The starting design is a nanobody that sits against the helices of a ribbon-helix-helix domain-containing protein from Alphaproteobacteria. All structures and binding effects here are computed rather than measured, and they may be mistaken.

Target sequence: MGGRPRPDGHDRAVSEPQKRSVKIAGHATSVTLEPEFWECLREMAAERGQSVNQMVAEIDCTREANLSSAIRVFVVNELKKKAAG

Starting nanobody: QVQLQESGGGLVQPGGSLRLSCAASGFTLSSHINSWVRQAPGEGREWVSSIFSSGGMAYYDDSVKGRFTIARDNVKNTLYLLMDSLKSDDTAVYYCTTVLLRGGRPGLTFVWGQGTQVTVSS

Predicted starting complex, target first:
Amino acid sequence: MGGRPRPDGHDRAVSEPQKRSVKIAGHATSVTLEPEFWECLREMAAERGQSVNQMVAEIDCTREANLSSAIRVFVVNELKKKAAG
Amino acid sequence: QVQLQESGGGLVQPGGSLRLSCAASGFTLSSHINSWVRQAPGEGREWVSSIFSSGGMAYYDDSVKGRFTIARDNVKNTLYLLMDSLKSDDTAVYYCTTVLLRGGRPGLTFVWGQGTQVTVSS
Repeated sequence: MGGRPRPDGHDRAVSEPQKRSVKIAGHATSVTLEPEFWECLREMAAERGQSVNQMVAEIDCTREANLSSAIRVFVVNELKKKAAG
Repeated sequence: QVQLQESGGGLVQPGGSLRLSCAASGFTLSSHINSWVRQAPGEGREWVSSIFSSGGMAYYDDSVKGRFTIARDNVKNTLYLLMDSLKSDDTAVYYCTTVLLRGGRPGLTFVWGQGTQVTVSS
């Protein structure tokens, strides 16, 4: 607080990437993604009956870029499929 | 109530430029994933571009990369698609859509605008 007003103090999730630990092949790996990517990933995993860890492991297995970038591309591609109908 | 409304479509010659606008009401665009999608006559919908809440990262279909720019004005709560070097293949109805990531229901929910026609013809 510090005694000064915050600009829109309730919009904390819009622009801040979140670092979370994901377990891949028995090893903890740190992944940093924006909140909307984490939420999309969670929903997409749930739709497939998978955990987020399982989905990330599959992405990691086939990726051609660093893991966070590969996850973002995966989410975009899934949203493309859902939007194209 | 949640709405998206597109504008700025029209008739333009090949090589021309247009700026599409999408005004959102009832929710804040910057808290969600915002996209442009297009549909040519007799074809399925084709994704064009997306921008995420951070606003610093945008994604484009290969067919428009380098020619189109997605942008968002958070003060006006408006999404834009700046289209340059237009080709006849860009002729389509362009839709603004936003993925809602909350609401307590499983799955992803899309909000769609009504569409704006872009016609590229000599």

Residues are numbered sequentially along each chain, not by an antibody scheme. In the binder's CDR2, Phe52 rests on the target's Glu36, Phe37 and Val76, Ser53 hydrogen-bonds to Glu36, and Tyr59 meets Val76. Ile33 of CDR1 touches the target's Glu36 and Leu79. In CDR3, Leu101, Gly107 and Leu108 follow the target helix from Glu36 to Met44, while Phe110 covers Lys82 and Ala83. The framework's Trp47 and Trp112 lean on the target's Lys80 and Ala83, respectively.

What happens with Tyr59Ser+Phe110Tyr, which removes a ring in CDR2 and adds a hydroxyl in CDR3? The variant is a far poorer predicted binder, and the starting design remains the incumbent, the best so far. The old side chains touch the target's Val76, Lys82 and Ala83, but the variant cannot be placed reliably. Its contacts are therefore unknown, and neither swap can be blamed alone.

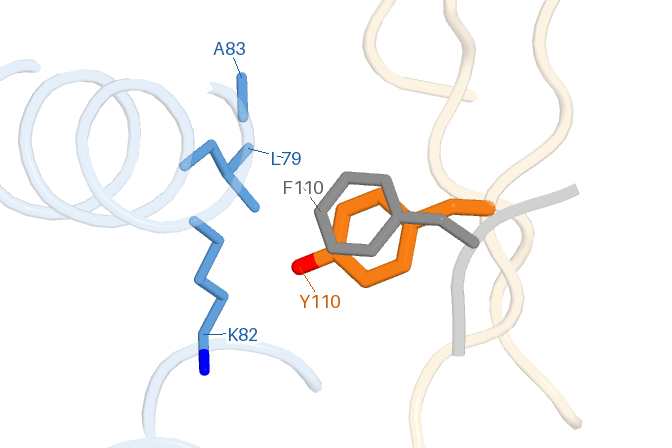
Phe110Tyr, with the old side chain in gray, the new one in orange and the target's Leu79, Lys82 and Ala83 in blue. Each close-up shows one of several predicted models, with close polar atoms joined by dashes; the discussion ignores those that don't recur across predictions.

Does removing a methyl group in CDR3, with Thr109Ser, matter? The variant ranks about level with the incumbent and is not kept. Neither side chain makes a lasting contact with the target, which may explain the indifference, although the binder's Leu101 does lose touch with the target's Glu39.

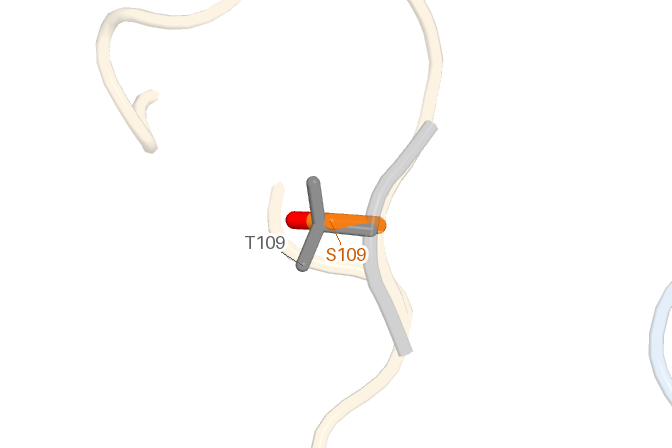
Thr109Ser, with no target residue near enough to draw.

How does Phe52Asn, a small amide in place of a CDR2 ring, fare? It is computed to be roughly neutral, so phenylalanine stays. Asparagine still meets the target's Phe37, gives up Glu36 and Val76, and forms a hydrogen bond to Glu34. The polar gain plausibly offsets the lost packing.

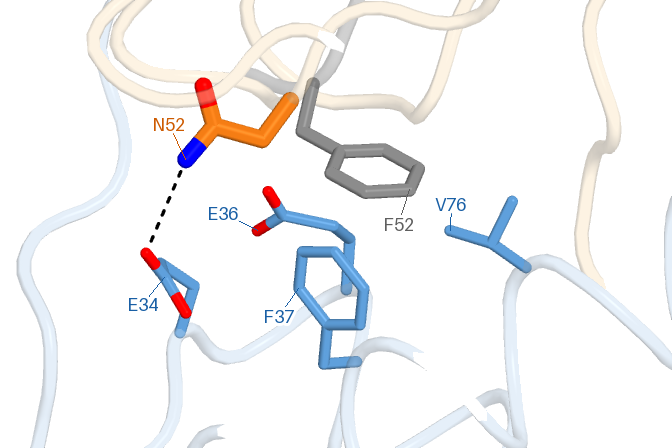
Phe52Asn beside the target's Glu34, Glu36, Phe37 and Val76.

What does a much larger neighbor, Ser53Trp, do in CDR2? The ranking hardly moves, and the incumbent stands. Serine hydrogen-bonds to the target's Glu36 through both side chain and backbone. Tryptophan keeps the backbone bond and lies against that glutamate, apparently a fair exchange, even with the binder's Leu101 leaving the target's Glu39.

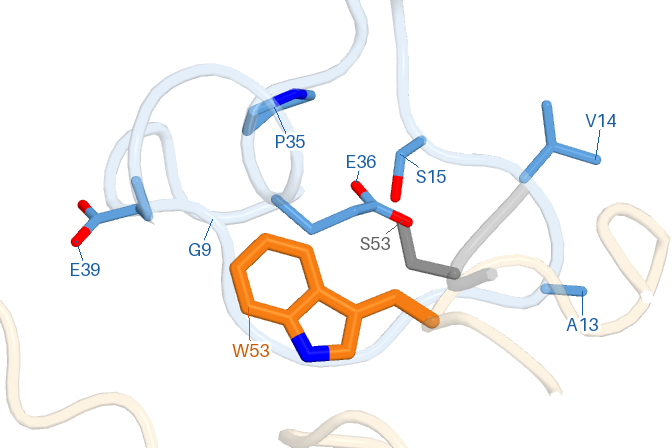
Ser53Trp among target residues including Val14, Ser15, Pro35 and Glu36.

What about Ser54Gly+Leu108Ile, which trims CDR2 and moves a side-chain branch in CDR3? The pair is about equal by the score and is set aside. Ser54 only grazes the target's Ser15 and Glu36, so glycine has little to lose. Ile108 keeps the target's Glu43 and Lys82 while trading Met44 for Leu79, one hydrophobic partner for another, and the binder's Leu101 picks up the target's Cys40.

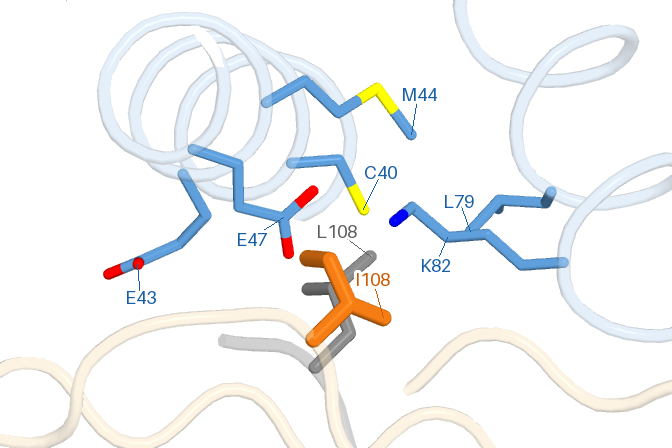
Leu108Ile with the target's Glu43, Met44, Leu79 and Lys82.

How does the target take to a larger CDR2 ring, Phe52Trp? The modelled interface improves, and this variant becomes the incumbent. Tryptophan retains the target's Glu36 and Phe37, exchanges Val76 for Arg72, and both touches and hydrogen-bonds to Glu34. The binder's Phe110 also reaches the target's Leu79. With a broad face and an NH donor, the indole seems to combine what phenylalanine and asparagine offer separately.

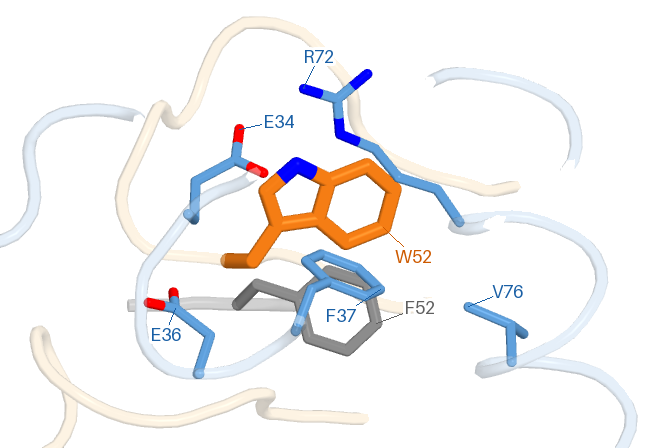
Phe52Trp amid the target's Glu34, Glu36, Phe37, Arg72 and Val76.

With Trp52 in place, what does another CDR2 tryptophan, Ser54Trp, bring? It ranks lower and is dropped. In the incumbent, Ser54 hydrogen-bonds to the target's Glu34. Tryptophan spreads over Val14, Glu16, Pro17 and Glu34 on the target but loses that bond, which suggests that wider coverage here does not repay a well-placed hydroxyl.

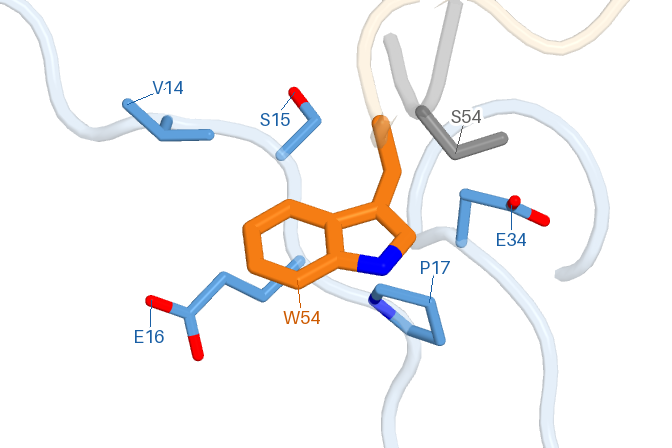
Ser54Trp near the target's Val14, Glu16, Pro17 and Glu34.

Does Ala58Ile, adding hydrophobic bulk farther along CDR2, make a difference? Predicted binding is essentially unchanged, and alanine is retained. Neither residue steadily engages the target, yet the nanobody shifts. Its Trp52 gains the target's Cys40, Val75 and Leu79 but stops resting on Glu34, while its Ile33 leaves Glu36 and Phe37. These gains and losses may cancel.

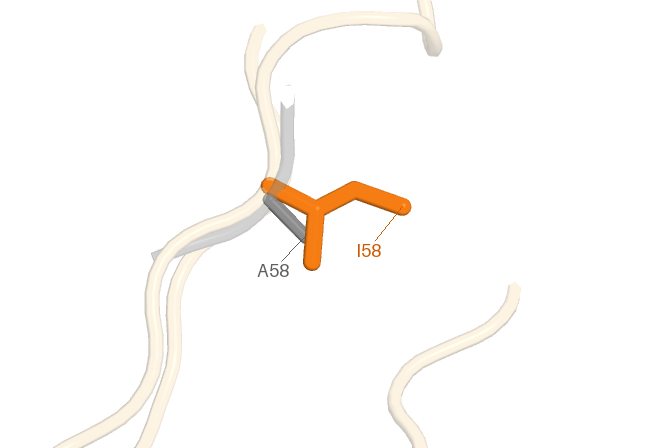
Ala58Ile, with the old binder laid onto the new pose and no target residue close enough to show.

What comes of Ser53Tyr+Leu101His, which puts polar rings into CDR2 and CDR3? The combination is computed to be unfavorable, leaving the incumbent in place. Tyr53 lies against the target's Ser15, Glu16, Pro17 and Glu34, but forfeits serine's hydrogen bonds to Glu36 and the Ser15 backbone. His101 keeps leucine's contact with the target's Glu39, bonds to its backbone and reaches Glu43. The lost bonds are a plausible cause, though the two swaps are not separated.

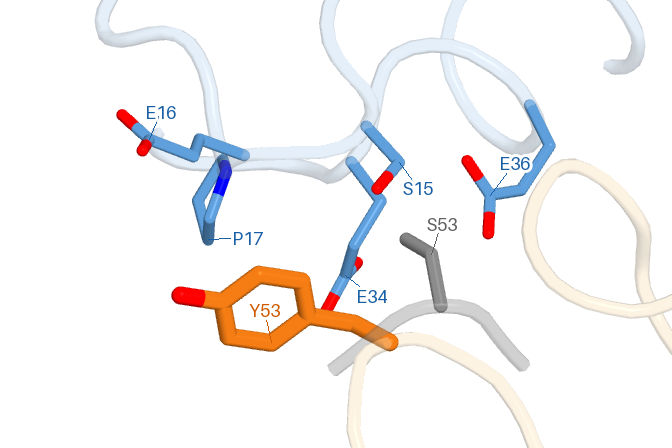
Ser53Tyr alongside the target's Ser15, Glu16, Pro17, Glu34 and Glu36.

And if that CDR2 serine gains just a methyl group, as Ser53Thr? The result is a poorer predicted binder, so serine stays. Threonine touches the target's Glu34 but makes none of the hydrogen bonds to Glu36 or Ser15, perhaps because its branch disturbs the local fit. The tolerated Ser53Trp, though made on an earlier incumbent, keeps the backbone bond to Glu36, hinting that this bond matters.

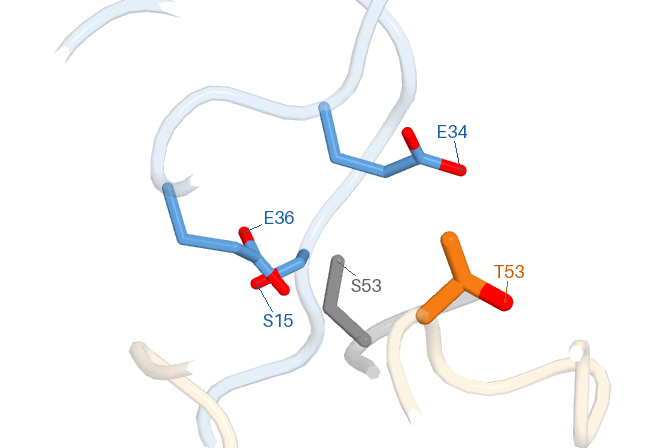
Ser53Thr next to the target's Ser15, Glu34 and Glu36.

What is the effect of a negative charge in CDR2, from Trp52Glu? The modelled interface deteriorates sharply, and the swap is discarded. Of tryptophan's packing partners on the target, only Phe37 remains, and a carboxylate now sits near Glu34 in place of a hydrogen-bond donor. Repulsion and lost packing probably both contribute. The binder also loses the Ser53 bond to the target's Ser15 and the Phe110 contact with Leu79.

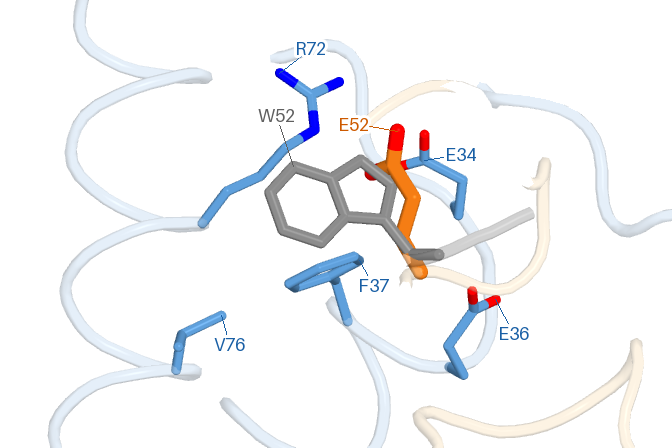
Trp52Glu facing the target's Glu34, Glu36, Phe37 and Arg72.

How does CDR3 respond to the constrained backbone of Leu101Pro? This variant ranks higher and takes over as the incumbent, carrying Trp52 with it. Proline touches the target's Glu39 just as leucine does, and the new contacts arise elsewhere in the loop. The binder's Arg102 forms a salt bridge with the target's Glu47, and its Pro106 settles on Ala46. Proline may favor a loop shape that presents these residues to the helix.

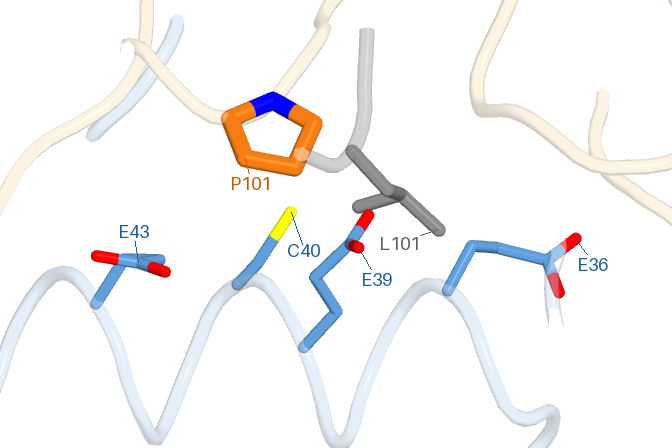
Leu101Pro by the target's Glu36, Glu39, Cys40 and Glu43.

What does an aromatic ring do in CDR1, with Ile33Phe? It is far inferior by the score and is not adopted. Phenylalanine keeps the target's Glu36, Phe37 and Leu79 and adds Cys40 and Val75. However, the binder's Trp52 loses the target's Arg72, and its Ser54 loses both packing and hydrogen bonding with Glu34. The larger side chain appears to win its contacts at the expense of CDR2.

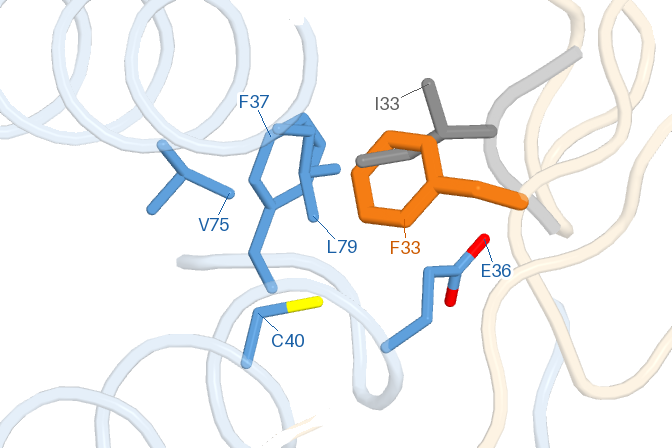
Ile33Phe with the target's Glu36, Phe37, Cys40, Val75 and Leu79.

Where does Trp52Phe+Leu108Phe, with phenylalanines in CDR2 and CDR3, land? It ranks much lower, and the incumbent holds. The pose changes, and Phe52 meets the target's Phe37 and Val76 without tryptophan's bond to Glu34, which the binder's Ser54 also stops bonding to. Phe108 keeps the target's Glu43 but loses leucine's contacts with Cys40 and Met44. Either swap could contribute to the decline.

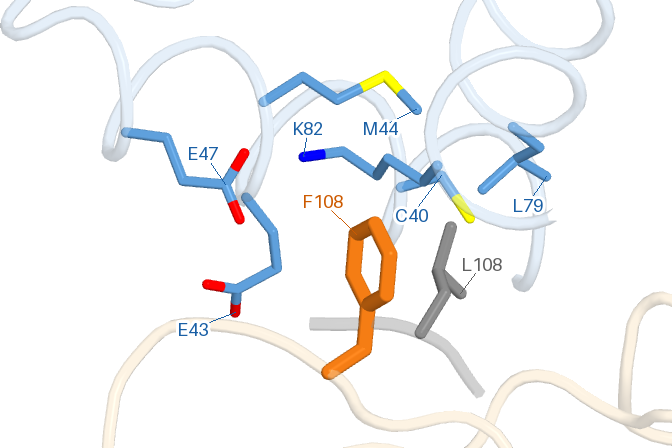
Leu108Phe near target residues including Cys40, Glu43 and Met44.

What if the same CDR2 swap comes with a small CDR3 enlargement, as Trp52Phe+Val99Ile? This is also a much poorer predicted binder and is not kept. Ile99 touches the target's Leu79 as valine does, while Phe52 again has only Phe37 and Val76. The nanobody moves, parting its Tyr59 from the target's Lys80 and its Phe110 from Leu79. Losing Trp52 is the likely common cause, given that the same exchange, made alone in the other direction, is favorable.

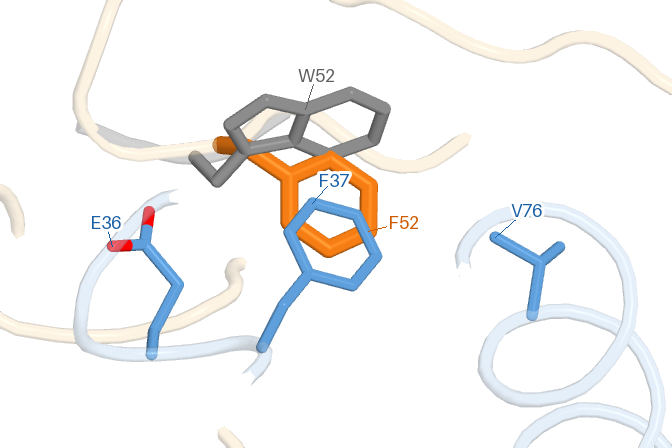
Trp52Phe with the target's Glu36, Phe37 and Val76, the old binder laid onto the new pose.

How do two leucines in CDR3, Val99Leu+Phe110Leu, compare? The pair is superior by the score and becomes the incumbent. Leu99 keeps the target's Leu79, while Leu110 lets go of it but stays on Lys82 and Ala83. In a shifted pose, the binder's Pro101 reaches the target's Glu43, and the backbone of its Leu108 bonds to Lys82. Some contacts go, including the bond from the binder's Tyr59 to the target's Lys80. CDR3 may be better seated, but neither swap can be credited alone.

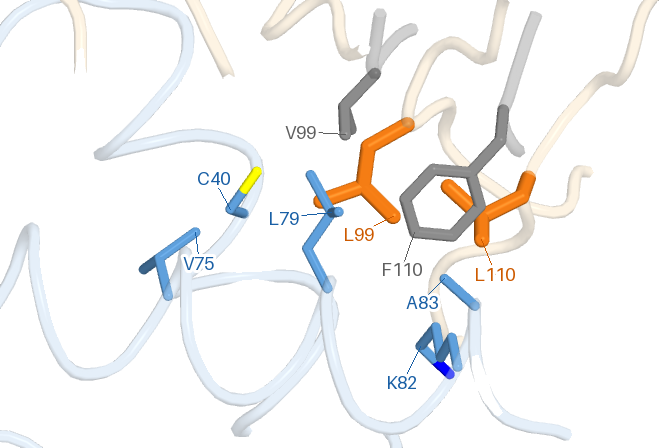
Val99Leu+Phe110Leu beside the target's Cys40, Val75, Leu79, Lys82 and Ala83.

The best design overall is thus Phe52Trp+Val99Leu+Leu101Pro+Phe110Leu. It ranks far higher than the start, and its interface is predicted with confidence.

Final nanobody: QVQLQESGGGLVQPGGSLRLSCAASGFTLSSHINSWVRQAPGEGREWVSSIWSSGGMAYYDDSVKGRFTIARDNVKNTLYLLMDSLKSDDTAVYYCTTLLPRGGRPGLTLVWGQGTQVTVSS

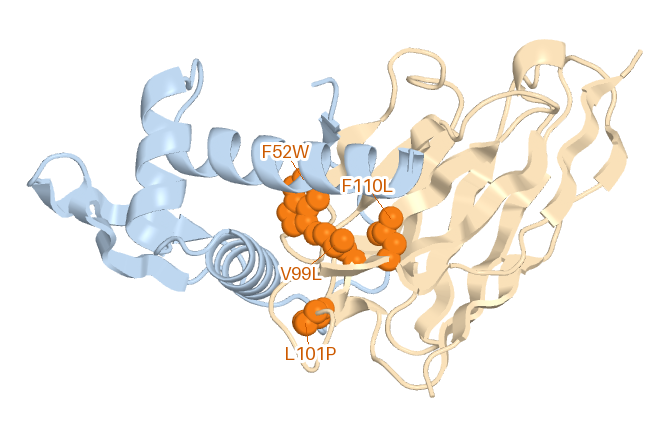
The whole final complex, with the target in pale blue, the binder in pale orange and the side chains that differ from the start as orange spheres.

Against this target, the predictions favor tryptophan at binder position 52, where one side chain can cover the target's Glu36, Phe37 and Arg72 and donate a hydrogen bond to Glu34. Serines suit positions 53 and 54, the first bonding to the target's Glu36 and the second fitting against Glu34. Position 33 does better with the moderate bulk of isoleucine than with a phenyl ring over the target's Phe37 and Leu79.

In CDR3, they favor proline at 101, with Arg102 paired to the target's Glu47 and the Gly107 backbone bonded to Glu43. Leucine at 108 covers the target's Cys40 and Met44, and leucines at 99 and 110, taken together, suit Leu79, Lys82 and Ala83, with the framework completing the contact around Lys80 and Ala83. The predictions disfavor an acid at 52, swaps at 53 that lose all hydrogen bonding to the target's Glu36, and extra bulk at 33 or 54 that adds packing while costing CDR2 a hydrogen bond to Glu34.